User: A methionine on a helix of the HPr domain-containing protein from Collinsella lies in the patch this nanobody is modeled against. How does the binder meet it?

Target: MLAACRAMGRGRAVELRRCRVVITFSHTITTPQGLHARPVVVICRAVLDHLSSVSVQLGERGASGSDMVGLMGLDGRGGDTLTFTIDGPDEHEVATEIRAICTQML

Starting nanobody: QVQLVESGGGSVQPGGSLRLSCVVSGYGIRPNSVGWFRQVPGKGLEWVSGIRIDSGRTYYADSVKGRFTISQDNAKNTVYLQMNSLKPEDTAMYYCAADVQNLRTGRRSLYWGKGTQVTVSS

Predicted complex (target, then binder):
């Protein structure tokens, strides 16, 4: 997908090129329950309510943030680090929600 | 409209078996994955098992491995949970949930059934 990228405050002509604006962040699980059903359901609902794609990695394993069964299959435990990659038109809003879920429930 | 309907719950003695069914219905849809969750009143939601419809890959919570088997019949849009060697701690309301794709739009949504009660007691 090609999108125009524009520099804030420059007033230059828009150049059509591939624009890959993604947000990546990590969270280390602190709860003894790990990546259990409740946070997975809340993450999945948040992702499905938005337009951005979310991928979640735990080491070599990955799942889409909209894939409830895949997220449970990551088997995240206390001490494990999850890495989120969020890509789409509302990626900042989604990242804010996922950070909050991680802080409150993981 | 998408509906998930669980059935097969009931009361059994410890060591008994039950088979739960989750029928996913709706026009122009494709289930991508189906999972089973359970809840005891006053406790949190617990994941039980899941299956990816496309690959058939199955997943189990540690508490049910070796006792429960998840399977699918895609011609009927039905996922089953065979529950053997049931224990009193398996007593819960069992819910199925599905990640369902609308074939016209490609959009995915998560749907939940209303639940079926499983009671294991002497």
């Amino acid at each position: 997908m090609l999108a125009a990228c524009r520099a804030m405050g420059r007033g230059r002509a828009v150049e059509l090129r591939r624009c890959r604006v993604v947000i990546t962040f990590s969270h280390t699980i602190t709860t003894p329950q790990g990546l259990h059903a409740r946070p997975v359901v809340v993450i999945c609902r948040a992702v499905l309510d938005h337009l951005s794609s979310v991928s979640v990695q735990l080491g070599e394993r990955g799942a889409s943030g909209s894939d409830m069964v895949g997220l449970m299959g990551l088997d995240g435990r206390g001490g494990d680090t999850l890495t989120f990659t969020i890509d789409g038109p509302d990626e900042h809003e989604v990242a804010t929600e996922i950070r909050a879920i991680c802080t409150q429930m993981l | 409209q998408v509906q998930l309907v669980e059935s097969g719950g009931g009361s059994v003695q410890p060591g008994g078996s039950l088979r739960l069914s989750c029928v996913v219905s709706g026009y122009g849809i494709r289930p991508n994955s189906v999972g089973w969750f359970r809840q005891v009143p006053g406790k949190g939601l617990e994941w039980v098992s899941g299956i990816r419809i496309d690959s058939g890959r199955t997943y189990y919570a540690d508490s049910v491995k070796g006792r429960f088997t998840i399977s699918q019949d895609n011609a009927k849009n039905t996922v089953y949970l065979q529950m053997n060697s049931l224990k009193p701690e398996d007593t819960a309301m069992y819910y199925c949930a599905a990640d369902v794709q609308n074939l016209r739009t490609g959009r995915r949504s998560l749907y939940w059934g209303k639940g079926t009660q499983v009671t294991v007691s002497s």

Expert: That is target M68, contacted by the binder's framework F37 and CDR3 residues A97 and L110. Binder S33 and Y59 rest against target V69, while binder R52 and D62 form salt bridges with target D67 and R77, respectively. Numbering is sequential along each chain, not by an antibody scheme. All structures and binding effects here are computed estimates, untested by experiment.

User: Judge the I51→M/A97→Y variant: does binding drop?

Expert: Yes, predicted binding drops steeply. In the parent, the best design so far, CDR2's I51 grazes target V69 and A97 sits against target M68. The variant has no reliable pose. Tyrosine may crowd the methionine, but neither mutation is tested alone.

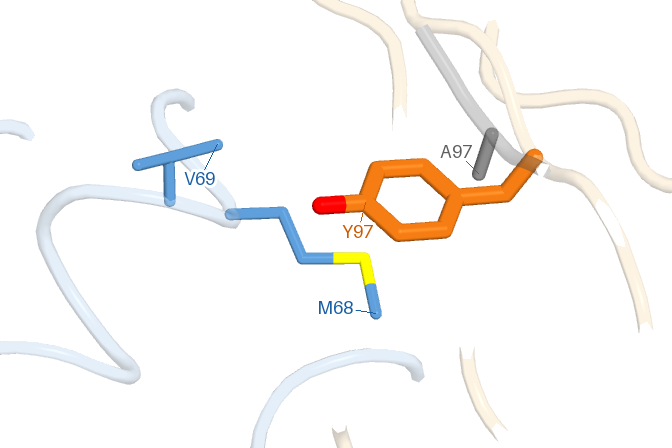
A97→Y beside target M68 and V69, with the old side chain gray, the new one orange and target residues blue. Only one of the repeated predictions is pictured each time, with dashes for its possible hydrogen bonds; the discussion ignores those that don't recur across predictions.

User: Is G50→A/R52→Y/L110→Y bad news for binding?

Expert: Yes, very bad news in the prediction, with no convincing complex. The mutations replace a CDR2 glycine skimming target V69, the arginine paired with target D67, and the leucine against target M68. Their effects can't be separated.

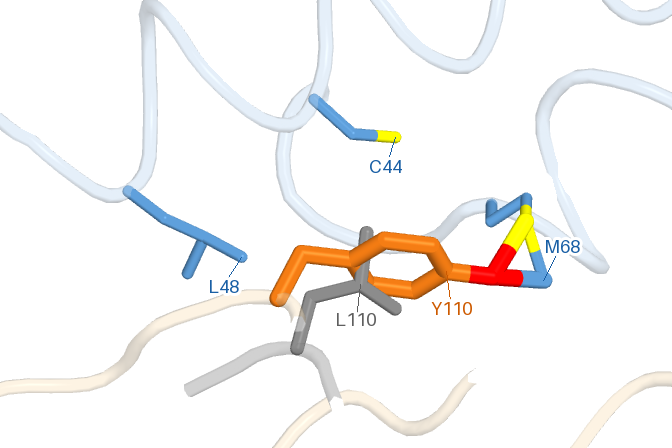
L110→Y with target C44, L48 and M68.

User: S33→A/R107→G: keep or toss, binding-wise?

Expert: Toss; modeled binding worsens greatly, and the pose becomes uncertain. CDR1's S33, against target V69, loses its hydroxyl. CDR3's R107 only brushes target L48, though glycine could loosen that loop. Either mutation might be responsible.

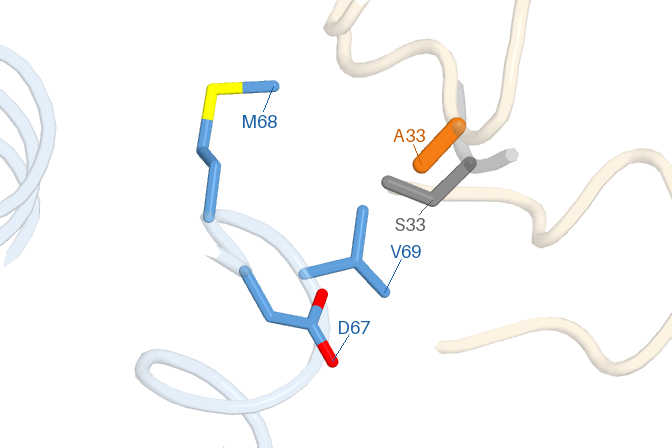
S33→A with target D67, M68 and V69.

User: Judge R52→M/A97→M/A98→M: does binding drop?

Expert: Yes, it is predicted to drop. Binder M52 trades the salt bridge to target D67 for contact with V69. Binder M97 still meets target M68, while position 98 loses its faint touch there. Elsewhere, binder L110 gains target L48, W112 shifts from target V41 to M68, and L45 leaves target A37. The added bulk may reseat the framework less favorably.

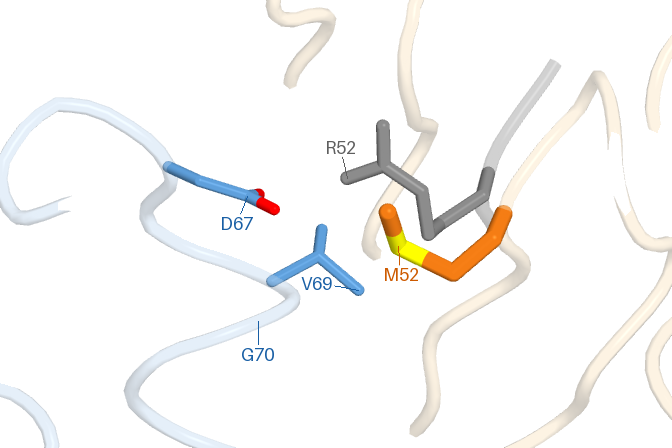
R52→M with target D67, V69 and G70.

User: Is L110→V bad news for the binder?

Expert: Yes, expected binding is far weaker, and no dependable pose emerges. The parent's leucine lies against target M68. Valine is also hydrophobic but shorter and branched nearer the backbone, so reach and shape probably matter here.

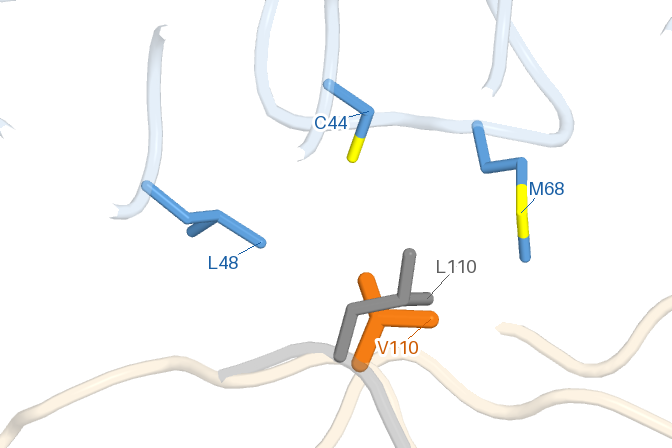
L110→V with target C44, L48 and M68.

User: A98→P/L110→G: keep or toss?

Expert: Toss; computed binding worsens sharply, with no settled placement. Glycine removes the side chain that position 110 lays against target M68. Binder A98 hardly reaches that methionine, but proline could also distort the base of CDR3.

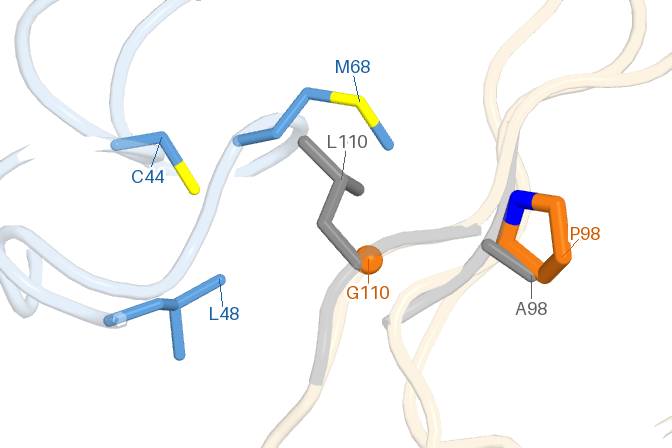
L110→G and A98→P laid onto the parent's pose, with target C44, L48 and M68.

User: Judge the D99→L variant: does binding fall?

Expert: No, predicted binding climbs, and this becomes the parent. CDR3's D99 puts a negative charge near target D67, itself negative. Leucine instead nestles against target L48 and D67. Binder S33 gains a hydrogen bond to target D67, and W112 picks up target M68 as A97 lets go. Relieved repulsion and added nonpolar contact probably both help.

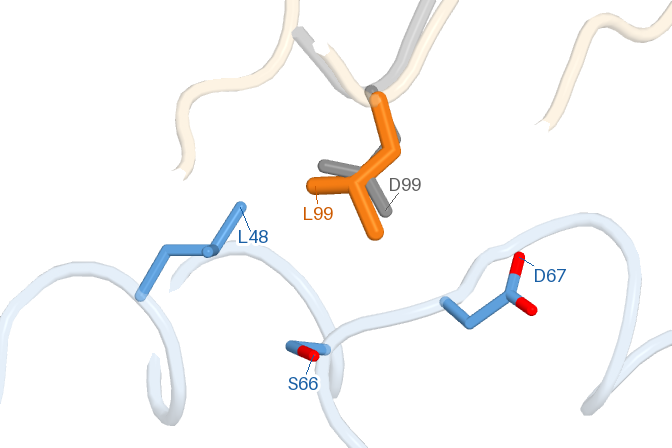
D99→L with target L48, S66 and D67.

User: Is L99→G bad news for binding?

Expert: Yes, modeled binding is much worse, and the nanobody can't be placed reliably. Glycine is uncharged too, but has no side chain to set against target L48 and D67. Removing the charge seems insufficient without leucine's bulk or its restraint on the loop.

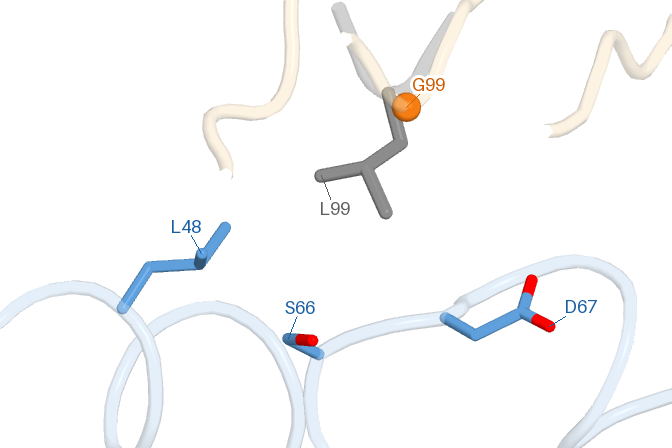
L99→G with target L48, S66 and D67.

User: P31→I/R108→K: keep or toss?

Expert: Keep; predicted binding improves, and both mutations carry forward. In CDR1, neither proline nor isoleucine at 31 holds a steady target contact. In CDR3, the parent's R108 only grazes target L48, as does lysine. The contacts don't explain this gain.

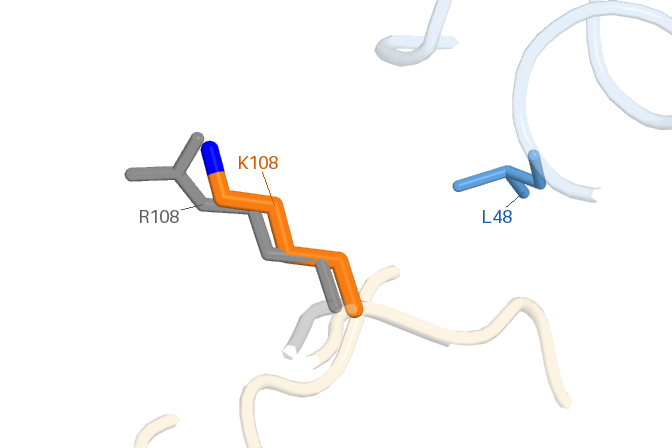
R108→K with target L48.

User: Judge R52→N/Y59→L/S109→H: does binding drop?

Expert: Yes, computed binding drops a long way. Binder N52 retains only a faint touch on target D67 in place of the salt bridge. CDR2's L59 still meets target V69 and G73, and CDR3's position 109 still skims target L48, but framework W47 loses contact with target V69. No single mutation can be blamed.

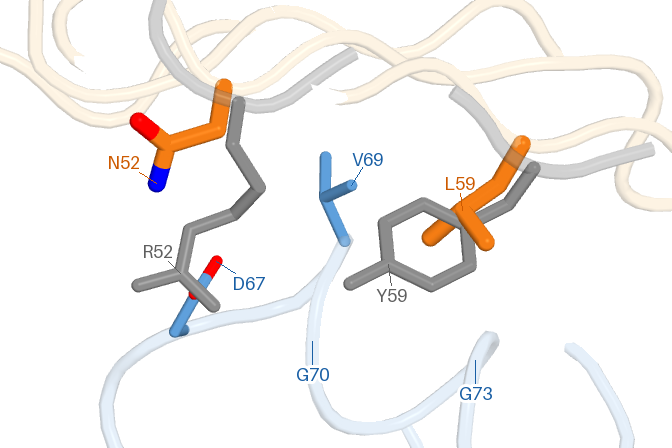
Y59→L and R52→N with target D67, V69, G70 and G73.

User: Would I51→L/Y59→L/S109→R be bad news?

Expert: Yes, very bad for predicted binding, although the mutated positions keep their contacts. Binder F37 gains target V41 and R52 gains target V69, but W47 again leaves that valine, and target D67 loses its hydrogen bond from S33 and its packing with L99. Losing the broad tyrosine ring is a plausible shared cause, though both Y59→L variants also enlarge residue 109.

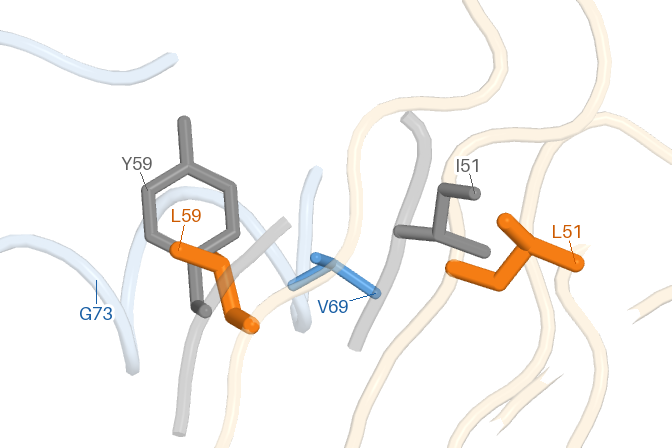
Y59→L and I51→L with target V69 and G73.

User: G35→Y: keep or toss, binding-wise?

Expert: Toss; expected binding worsens severely, leaving no credible pose. This CDR1 glycine just reaches target V69 in the parent, and there is probably no room for an aromatic ring.

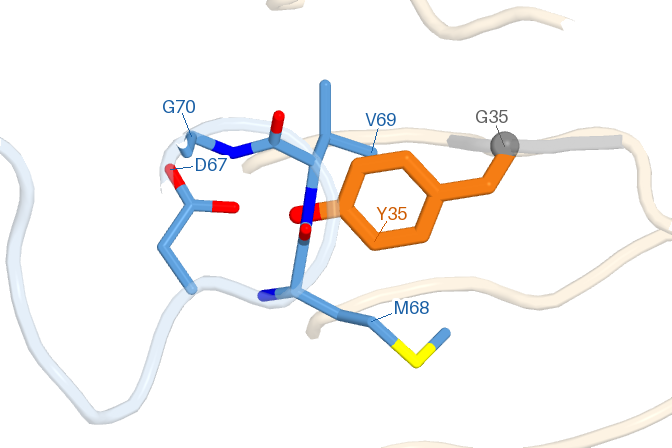
G35→Y laid onto the parent's pose, with target D67, M68, V69 and G70.

User: Judge R52→Y/L99→I: does binding drop?

Expert: No, it holds about steady in the prediction, so the parent stays. In place of the salt bridge, binder Y52 lies against target D67 and V69, hydrogen bonding to D67 and the G70 backbone. Binder I99 meets target M68 instead of L48 and D67. Binder F37 gains target V41 and A97 regains target M68, while S33 loses target D67 and V69, and Y59 loses target G73. Gains and losses appear to cancel.

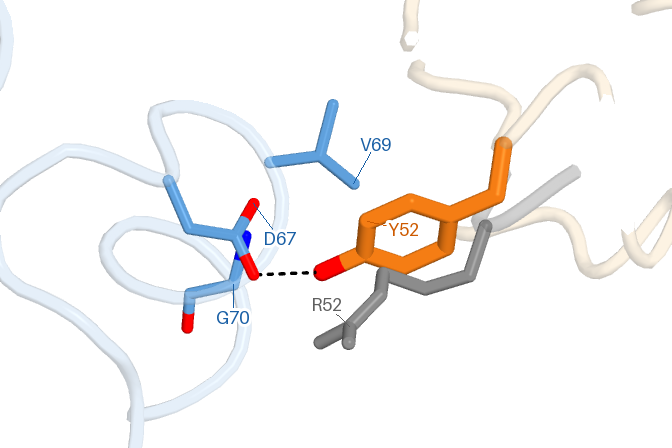
R52→Y with target D67, V69 and G70.

User: Is S33→K bad news for binding?

Expert: Yes, modeled binding is far poorer, with no trustworthy pose. Serine hydrogen bonds to target D67 while tucked against target V69. Lysine could in principle pair with the aspartate, but is probably too long for this space.

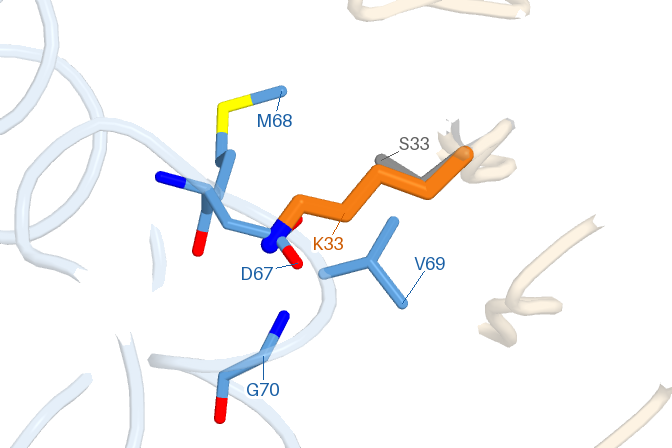
S33→K laid onto the parent's pose, with target D67, M68, V69 and G70.

User: R30→S/N32→E/R52→S: keep or toss?

Expert: Keep; computed binding improves, making this the parent. CDR1 positions 30 and 32 have no lasting target contact before or after. Binder S52 gives up the salt bridge to target D67 and merely brushes V69. That bridge is apparently dispensable here, but the contacts don't account for the gain or show which mutation supplies it.

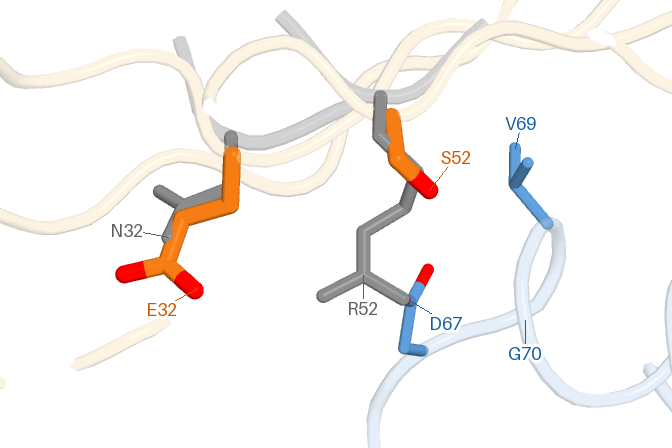
R52→S and N32→E with target D67, V69 and G70.

User: Judge S52→L/S109→G: does binding drop?

Expert: No, predicted binding holds roughly steady, and the parent is unchanged. Binder L52 makes fuller contact with target V69 than serine does, while position 109 still only skims target L48. The extra packing brings no evident net benefit in this pairing.

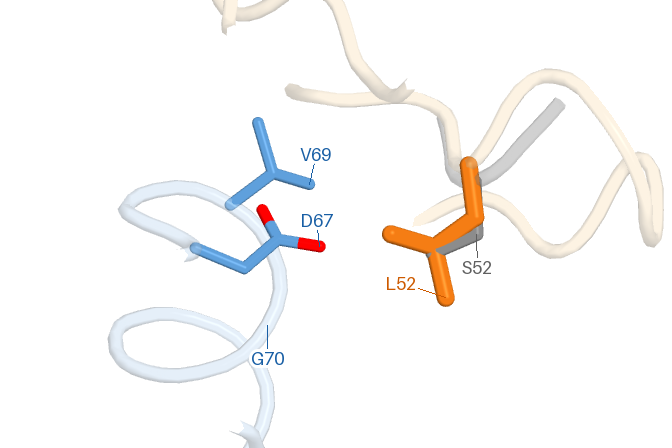
S52→L with target D67, V69 and G70.

User: Which design comes out best overall?

Expert: The one carrying R30→S/P31→I/N32→E/R52→S/D99→L/R108→K. It is predicted to bind far better than the start, with a confidently modeled interface.

Its sequence: QVQLVESGGGSVQPGGSLRLSCVVSGYGISIESVGWFRQVPGKGLEWVSGISIDSGRTYYADSVKGRFTISQDNAKNTVYLQMNSLKPEDTAMYYCAALVQNLRTGRKSLYWGKGTQVTVSS

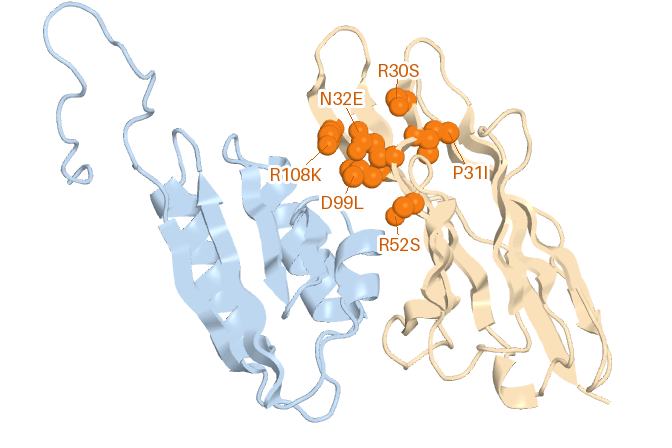
The whole final complex, with the target pale blue, the binder pale orange and side chains that differ from the start as orange spheres.

User: What does this target want from a binder?

Expert: The predictions favor hydrophobic cover for its helical patch. Binder F37, L110 and W112 surround target M68, with F37 and L45 on target A37 and W112 also on target V41. Binder W47 covers target V69 and M72, and Y59 covers target V69 and G73. Binder D62 supplies an acidic partner for target R77.

Near target D67, they favor a small hydrogen bonding serine at binder position 33 and a branched nonpolar side chain at 99, where leucine also reaches target L48. Binder position 52 is more permissive, accepting serine, leucine or tyrosine in some combinations.

On the binder, they disfavor aspartate or glycine at 99, lysine at 33, a bulky ring at 35 and shortening L110. Replacing Y59 or enlarging A97 also looks risky, though that evidence comes only from combined mutations.